Nanobody design against a colicin D domain-containing protein

The target was a colicin D domain-containing protein from Enterobacterales, possibly a single domain of it.

Target sequence: VIFVISDTKKNRETLTKFRDAIEEHLSDKDTVEKGTYRREKGSKVYFNPNTMNVVIIKSNGEFLSGWKINPDADNGRIYLETGEL

Starting nanobody, numbered sequentially: QVQLVESGGGLVQVGGSLRLSCVVSGSTISDKIMGWYRQAPGKRREMVADIYSDGRTYYAGSVKGRFTISRDNAKKTSYLQMNNVKPEDTGVYYCRLYKKTSYWGQGTQVTVSS

Predicted complex (target, then binder):
Amino acid sequence: VIFVISDTKKNRETLTKFRDAIEEHLSDKDTVEKGTYRREKGSKVYFNPNTMNVVIIKSNGEFLSGWKINPDADNGRIYLETGEL
Amino acid sequence: QVQLVESGGGLVQVGGSLRLSCVVSGSTISDKIMGWYRQAPGKRREMVADIYSDGRTYYAGSVKGRFTISRDNAKKTSYLQMNNVKPEDTGVYYCRLYKKTSYWGQGTQVTVSS
Repeated sequence: VIFVISDTKKNRETLTKFRDAIEEHLSDKDTVEKGTYRREKGSKVYFNPNTMNVVIIKSNGEFLSGWKINPDADNGRIYLETGEL
Repeated sequence: QVQLVESGGGLVQVGGSLRLSCVVSGSTISDKIMGWYRQAPGKRREMVADIYSDGRTYYAGSVKGRFTISRDNAKKTSYLQMNNVKPEDTGVYYCRLYKKTSYWGQGTQVTVSS
């Protein structure tokens, strides 16, 4: 699960690892831009079909959210079938 | 320059079948997703089917069991086999080739008559 942490200096190692994971996801050759996120207009949805992770980036380029798509859950299946989050 | 050209659209009776084709020029397709989308008048363009480079497929719930997406990487072509068509399948069907960049065809009209 990829998540933006709003904490301070004592979480620097965790924040660095989290940022690195997001950057690795976005730069992965197999990551595709697929679908939409209804709760944030203008955002972009980046999906990796090998890891099943999604990352949502705001129109201003900031990270919004990320998680692993579960194809066996209704919301994960709907995303895969329609692109809607 | 990448171009996608759809063909095979037309008039089809309810319960009938139609096969759409999408030929890609100016790019390989083997490492990309091929998709089919459709748009009925007054509605948003909606996903119909995707086929991934590894062969995985996903279908909109409304077309599962009736439509089949396939690809021929050597011919740079994607196909959408539409069986047992319904009036709600009427619309313009668009081919999509995508990874981080998306390319779209101009669309082909499918009209299902009763």

All structures and outcomes here are model predictions, and none has been tested experimentally.

Step 1. D54K reversed the charge of a binder CDR2 residue that had no steady target contact. Against the target, the variant was predicted to perform far worse than the starting design, which was kept. It could not be placed on the target with confidence, a result the contacts did not explain.

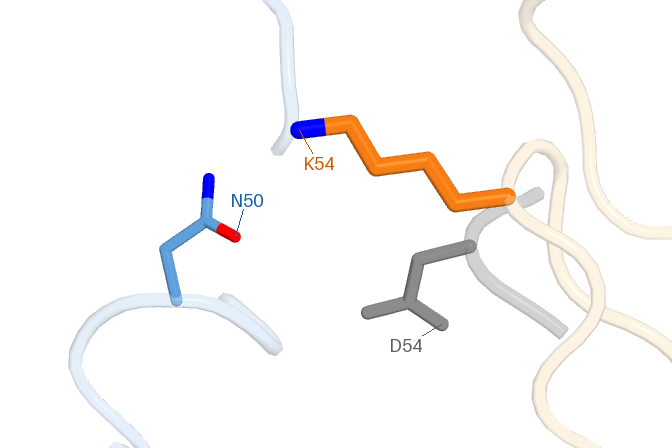
The binder's D54K near target N50, with the old side chain gray, the new one orange and target residues blue. Only one of the repeated predictions is pictured each time, with dashes for its possible hydrogen bonds; the text goes by what most predictions agree on, which may be fewer bonds.

Step 2. Y58V shortened a CDR2 tyrosine that rested against L80 in a target helix. In the model, it appeared to impair binding severely, and it was dropped. No reliable binding arrangement emerged. Valine probably lacked the reach and broad face needed to cover the leucine.

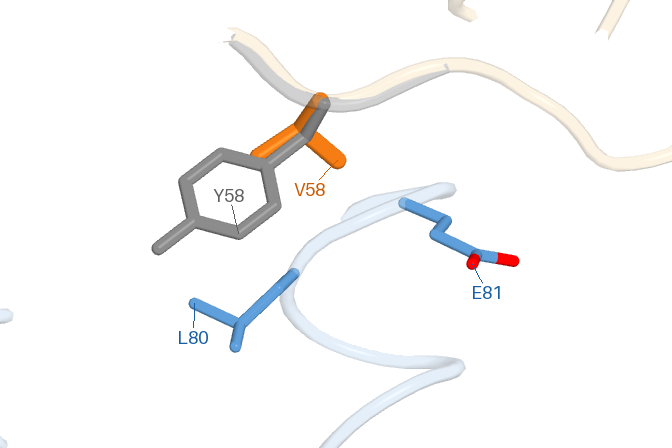
Y58V laid onto the earlier design's pose, with target L80 and E81.

Step 3. Y52F removed the hydroxyl from a CDR2 tyrosine that hydrogen-bonded to target K34 and lay against target F47 and P49. Compared with the starting design, it was predicted to reduce affinity and was not kept. Phenylalanine preserved the contacts with F47 and P49, so the missing bond to K34 was the likely cost.

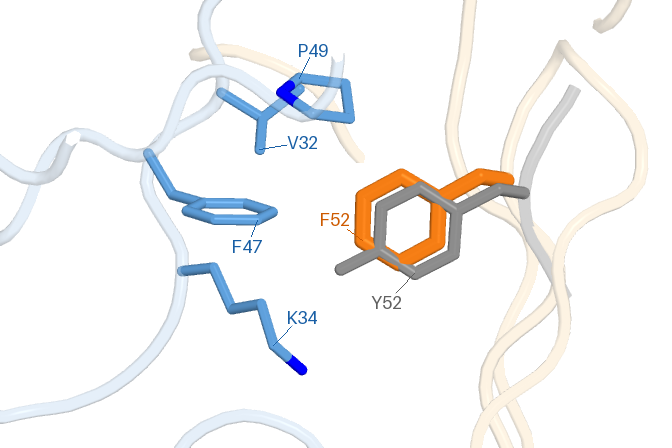
Y52F with target V32, K34, F47 and P49.

Step 4. Y52S exchanged the same tyrosine for a small side chain that still carried a hydroxyl. Binding was expected to decrease sharply, and Y52 stayed. The model could not settle on a complex. Serine presumably could neither cover target F47 and P49 nor hold its hydroxyl far enough out to meet K34.

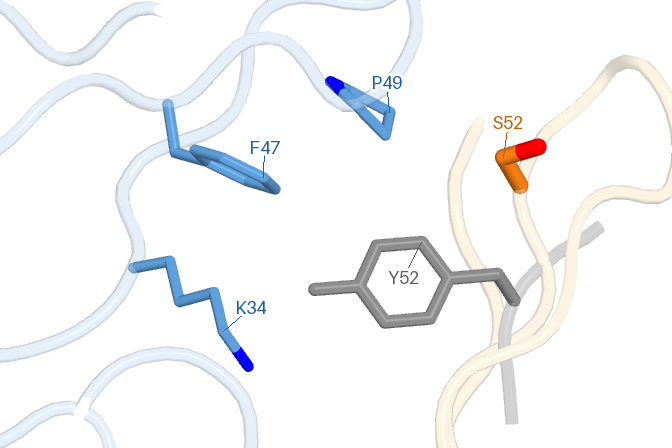
Y52S with target K34, F47 and P49.

Step 5. Y52A removed both the ring that met target F47 and P49 and the hydroxyl that met K34. The variant was predicted to perform far worse than the starting design and was discarded. Its placement was again uncertain. The three replacements together suggested that the ring anchored the binder and the hydroxyl added to its grip.

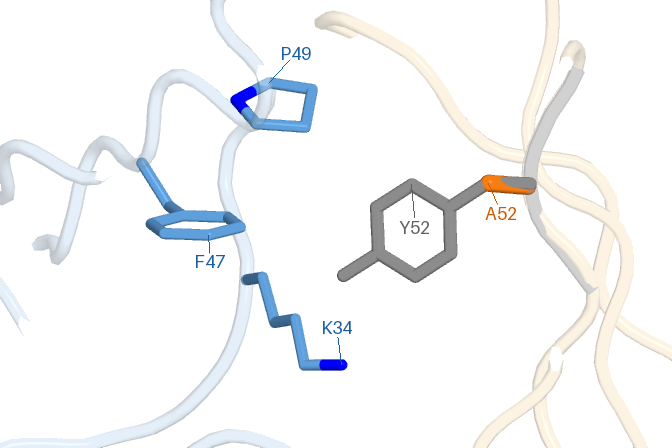
Y52A laid onto the earlier design's pose, with target K34, F47 and P49.

Step 6. Y98A trimmed a CDR3 tyrosine that leaned on target K34. In the model, it appeared to enhance binding, and the variant became the best design so far. A98 only grazed target V32 and E33, but binder R96 gained a hydrogen bond to the E33 backbone and binder K99 settled against target K29. Framework R44 also came near the like-charged target R38. Removing the bulky ring may have let CDR3 sit closer to this target loop.

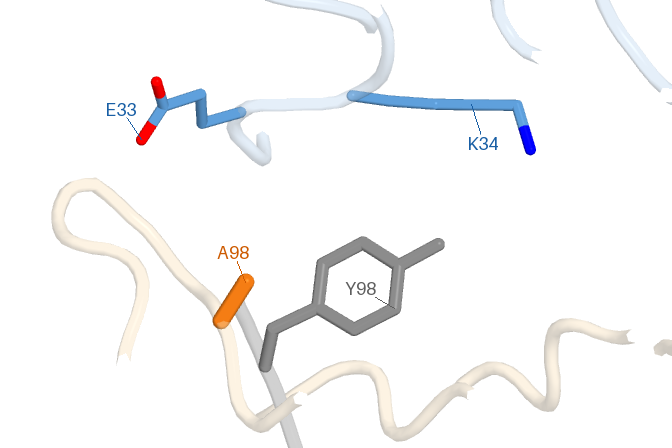
Y98A with target E33 and K34.

Step 7. R56S shortened a CDR2 arginine that lay against target P49 and hydrogen-bonded to its backbone and to target N50. Compared with the best design so far, it was predicted to reduce affinity greatly and was set aside. No dependable complex was found. Serine was probably too short to supply arginine's hydrogen bonds or its contact with the proline.

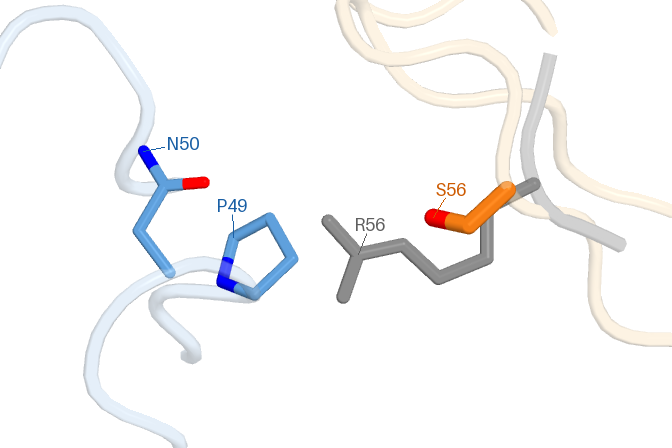
R56S with target P49 and N50.

Step 8. S102L put a hydrophobic side chain in place of a CDR3 serine that hydrogen-bonded to target E33. Binding was expected to fall steeply, so S102 was retained. Leucine pressed against E33 without the hydrogen bond, and binder R96 lost its bond to the E33 backbone. A larger, nonpolar group seemed a poor neighbor for an acid that had been held by polar partners.

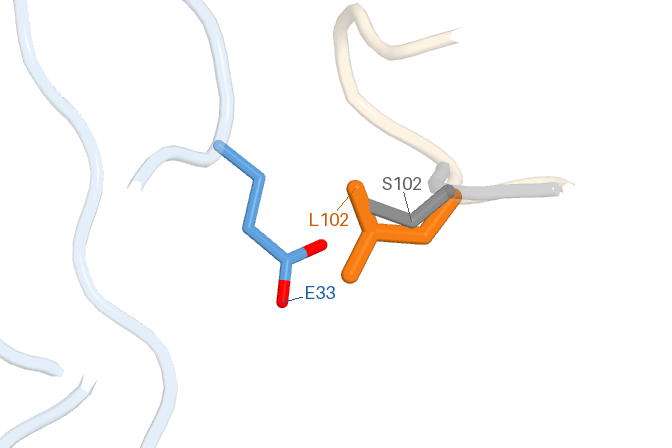
S102L with target E33.

Step 9. I33T and K99R were made together. In CDR1, I33 had rested on target V32. In CDR3, K99 had lain against target K29, hydrogen-bonded to its backbone and formed a backbone-to-backbone bond with target E33. The variant was predicted to perform on par with the best design so far and was not adopted. R99 reproduced the lysine's contacts, while T33 only brushed V32 and binder Y52 moved into contact with it. That may have compensated, although neither replacement was tried alone.

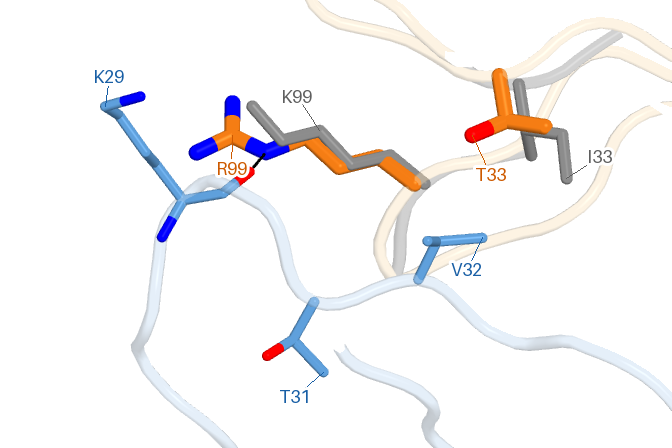
K99R and I33T with target K29, T31 and V32.

Step 10. D50S and R56L removed two charges from CDR2. D50 had formed a salt bridge with target K34, and R56 had engaged target P49 and N50. In the model, the pair appeared to impair binding severely, and neither was carried forward. The binder had no well-defined position on the target. Losing polar contacts at two sites was a plausible cause, but their shares could not be separated.

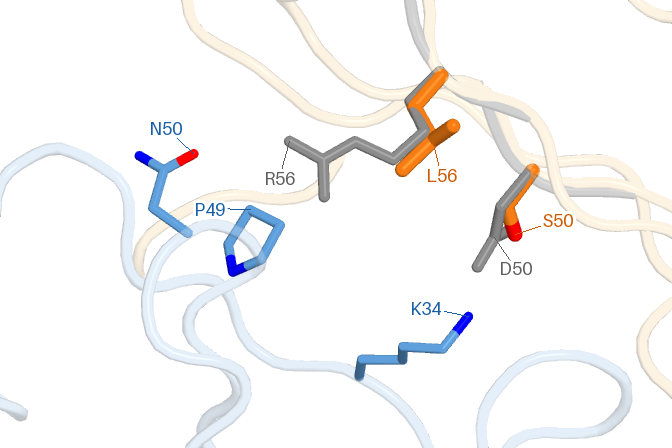
R56L and D50S laid onto the earlier design's pose, with target K34, P49 and N50.

Step 11. D54K was combined with K99N. D54 had no steady partner, while K99 contacted target K29 and bonded to the backbones of K29 and E33. The pair was predicted to enhance affinity relative to the best design so far, and both were kept. K54 lightly touched target D30 and N50, and N99 retained only the backbone bond to E33, which needs no particular side chain.

Elsewhere, binder R44 regained a salt bridge with target E84. Binder K100 gained contact with target S27 and a bond to the T31 backbone, while losing one to the L26 backbone. Binder R56 kept only its bond to the target P49 backbone. The gain may have come from this resettling, but neither replacement could be credited alone, especially as D54K had fared badly in the starting design.

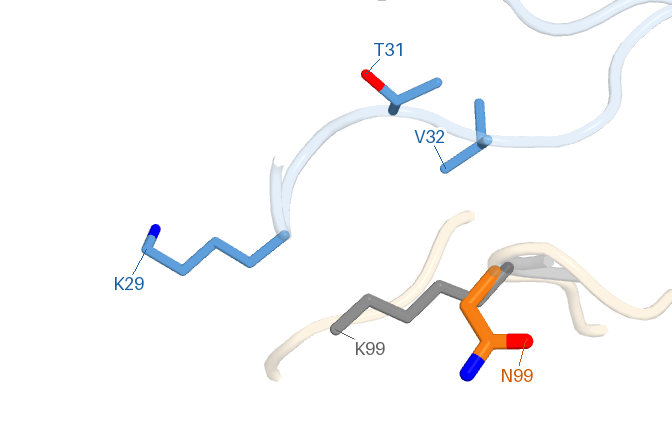
K99N with target K29, T31 and V32.

Step 12. Y59S shrank a CDR2 tyrosine that made only glancing contact with target E81. Binding was expected to increase, and this variant became the best design so far. S59 was just as marginal a contact, while binder R44 lost its salt bridge with target E84 and came to rest against target R38. These changes did not account for the improvement.

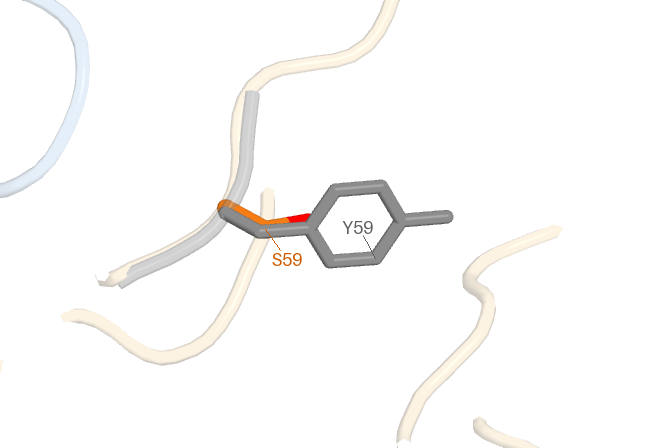
Y59S, with no target residue close enough to be drawn.

Step 13. K100Y placed an aromatic ring at a CDR3 position where lysine lay against target L26, S27 and T31 and hydrogen-bonded to the backbones of D28 and T31. The variant was predicted to perform worse than the best design so far and was dropped. Tyrosine rested on target Y46 instead, which apparently did not make up for the lysine's contacts at the end of the helix and in the following loop.

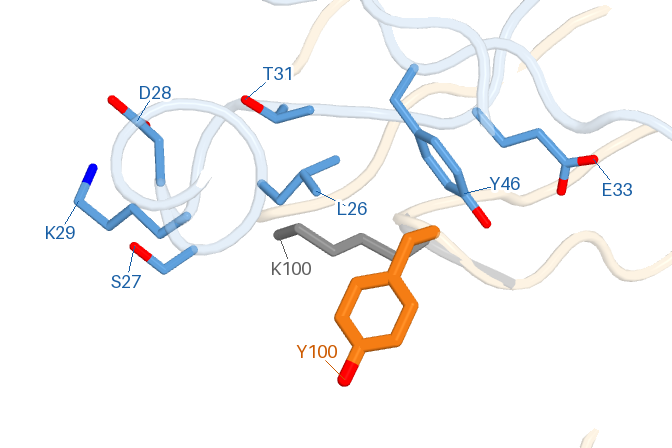
K100Y with target L26, S27, D28, K29, T31, E33 and Y46.

Step 14. D50N neutralized the CDR2 aspartate that paired with target K34, while keeping nearly the same shape. In the model, it appeared to weaken binding drastically, and D50 stayed. The variant could not be positioned reliably. So small a change in shape pointed to the negative charge as the feature that mattered opposite the lysine.

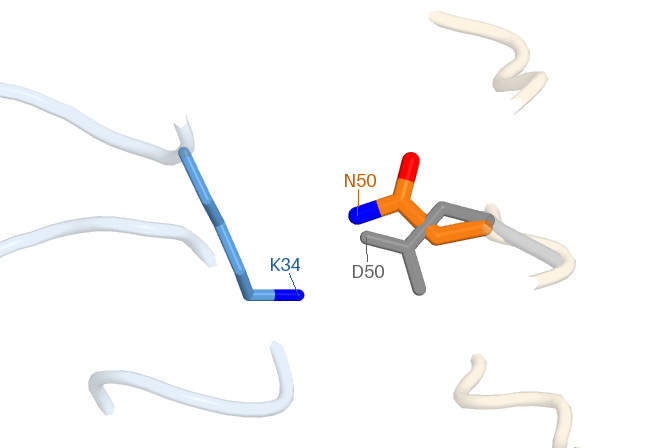
D50N laid onto the earlier design's pose, with target K34.

Step 15. R56L, this time alone, replaced the arginine that hydrogen-bonded to the target P49 backbone. Compared with the best design so far, it was predicted to reduce affinity and was not kept. Leucine only skimmed P49, and binder K100 lost contact with target S27. Taken with R56S, this suggested that the position needed both length and a hydrogen-bond donor.

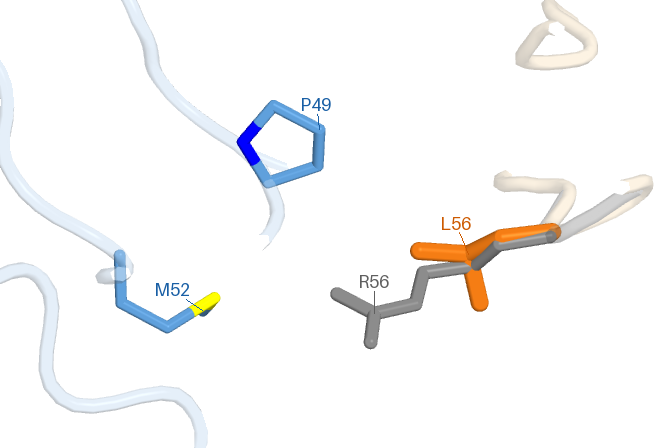
R56L with target P49 and M52.

Step 16. R96Y and A98K changed two CDR3 residues. R96 had hydrogen-bonded to the target E33 backbone, and A98 had grazed target V32 and E33. Binding was expected to drop sharply, and both were discarded. Y96 found no steady partner, and K98 made only faint contacts from target V32 to G35. Binder R44 left target R38, while binder K100 lost target S27 and regained its bond to the L26 backbone. The lost bond to E33, renewed bulk at 98 or a positive charge near K34 could each have contributed.

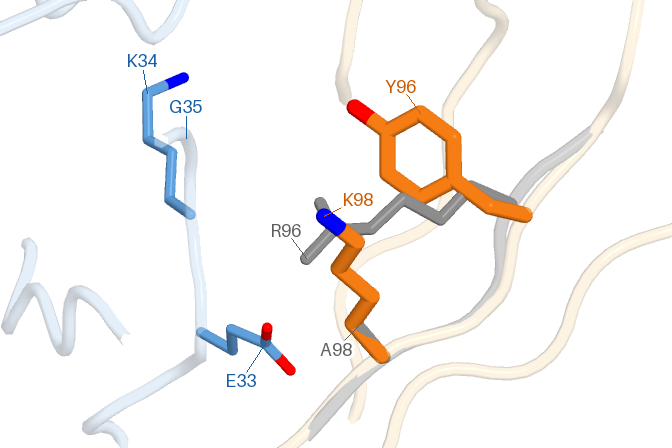
A98K and R96Y with target E33, K34 and G35.

Step 17. Y58R put a long, charged side chain in place of the tyrosine lying against target L80. The variant was predicted to perform far worse than the best design so far, and Y58 remained. No trustworthy placement was obtained. Since valine had also fared badly, neither length nor hydrophobicity alone seemed enough to stand in for the aromatic ring.

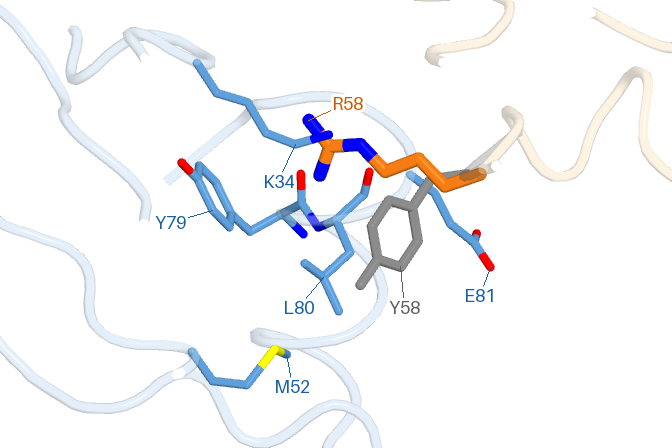
Y58R laid onto the earlier design's pose, with target K34, M52, Y79, L80 and E81.

Step 18. K100E reversed the charge of the lysine that bonded to the target D28 and T31 backbones. In the model, it appeared to impair binding severely and was dropped. The position of the binder became uncertain. Glutamate cannot donate hydrogen bonds to backbone carbonyls, and it was probably repelled by the negative end of the target helix and by nearby acids such as E33.

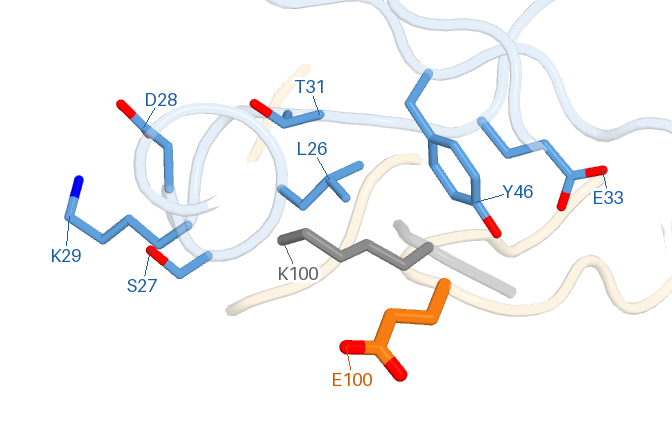
K100E with target L26, S27, D28, K29, T31, E33 and Y46.

Step 19. K100A cut back the same lysine, which spanned target L26, S27, D28 and T31, to a methyl group. It was predicted to reduce affinity relative to the best design so far and was not adopted. Alanine made only slight contact with target T31, E33 and Y46, and binder R44 moved away from target R38. Both neutral replacements had cost less than glutamate, consistent with a site that favored a long, positive hydrogen-bond donor.

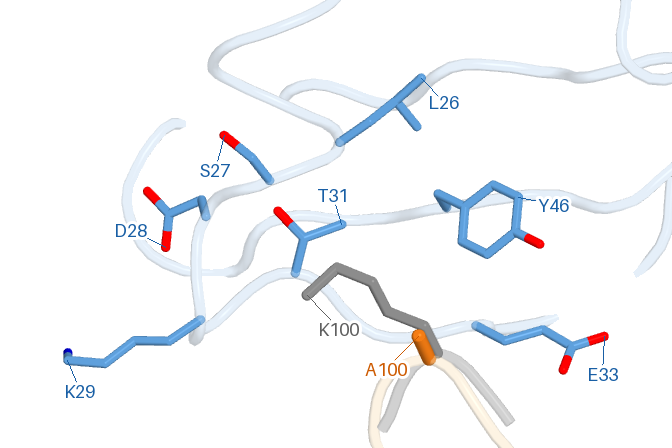
K100A with target L26, S27, D28, K29, T31, E33 and Y46.

The best design overall came from step 12 and carried D54K, Y59S, Y98A and K99N. It was predicted to bind far better than the starting design, with a confidently modeled interface.

Final sequence: QVQLVESGGGLVQVGGSLRLSCVVSGSTISDKIMGWYRQAPGKRREMVADIYSKGRTYSAGSVKGRFTISRDNAKKTSYLQMNNVKPEDTGVYYCRLANKTSYWGQGTQVTVSS

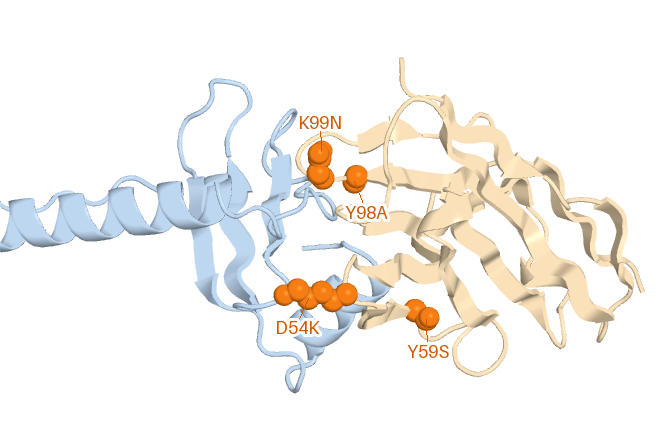
The whole final complex, with the target pale blue, the binder pale orange and side chains that differ from the start as orange spheres.

The predictions favored a binder whose CDR2 offered a negative charge at 50 for target K34, a tyrosine at 52 to bond to K34 and cover F47 and P49, an arginine at 56 for the P49 backbone, and a tyrosine at 58 against L80. In CDR3, they favored a small polar residue at 102 for target E33 and a lysine at 100 for the stretch from L26 to T31. R96 and the backbone of residue 99 also bonded to the E33 backbone, and I33 in CDR1 covered target V32, though none of these positions was varied alone. Framework M47 and K64 contacted the target helix around E81 but were never changed.

Smaller side chains were preferred at binder positions 59 and 98, and the replacements at 54 and 99 were supported only as a pair. The changes the predictions disfavored were neutralizing D50, removing the ring at 52 or 58, shortening R56, putting a bulky hydrophobic residue at 102, and replacing K100, above all with an acid.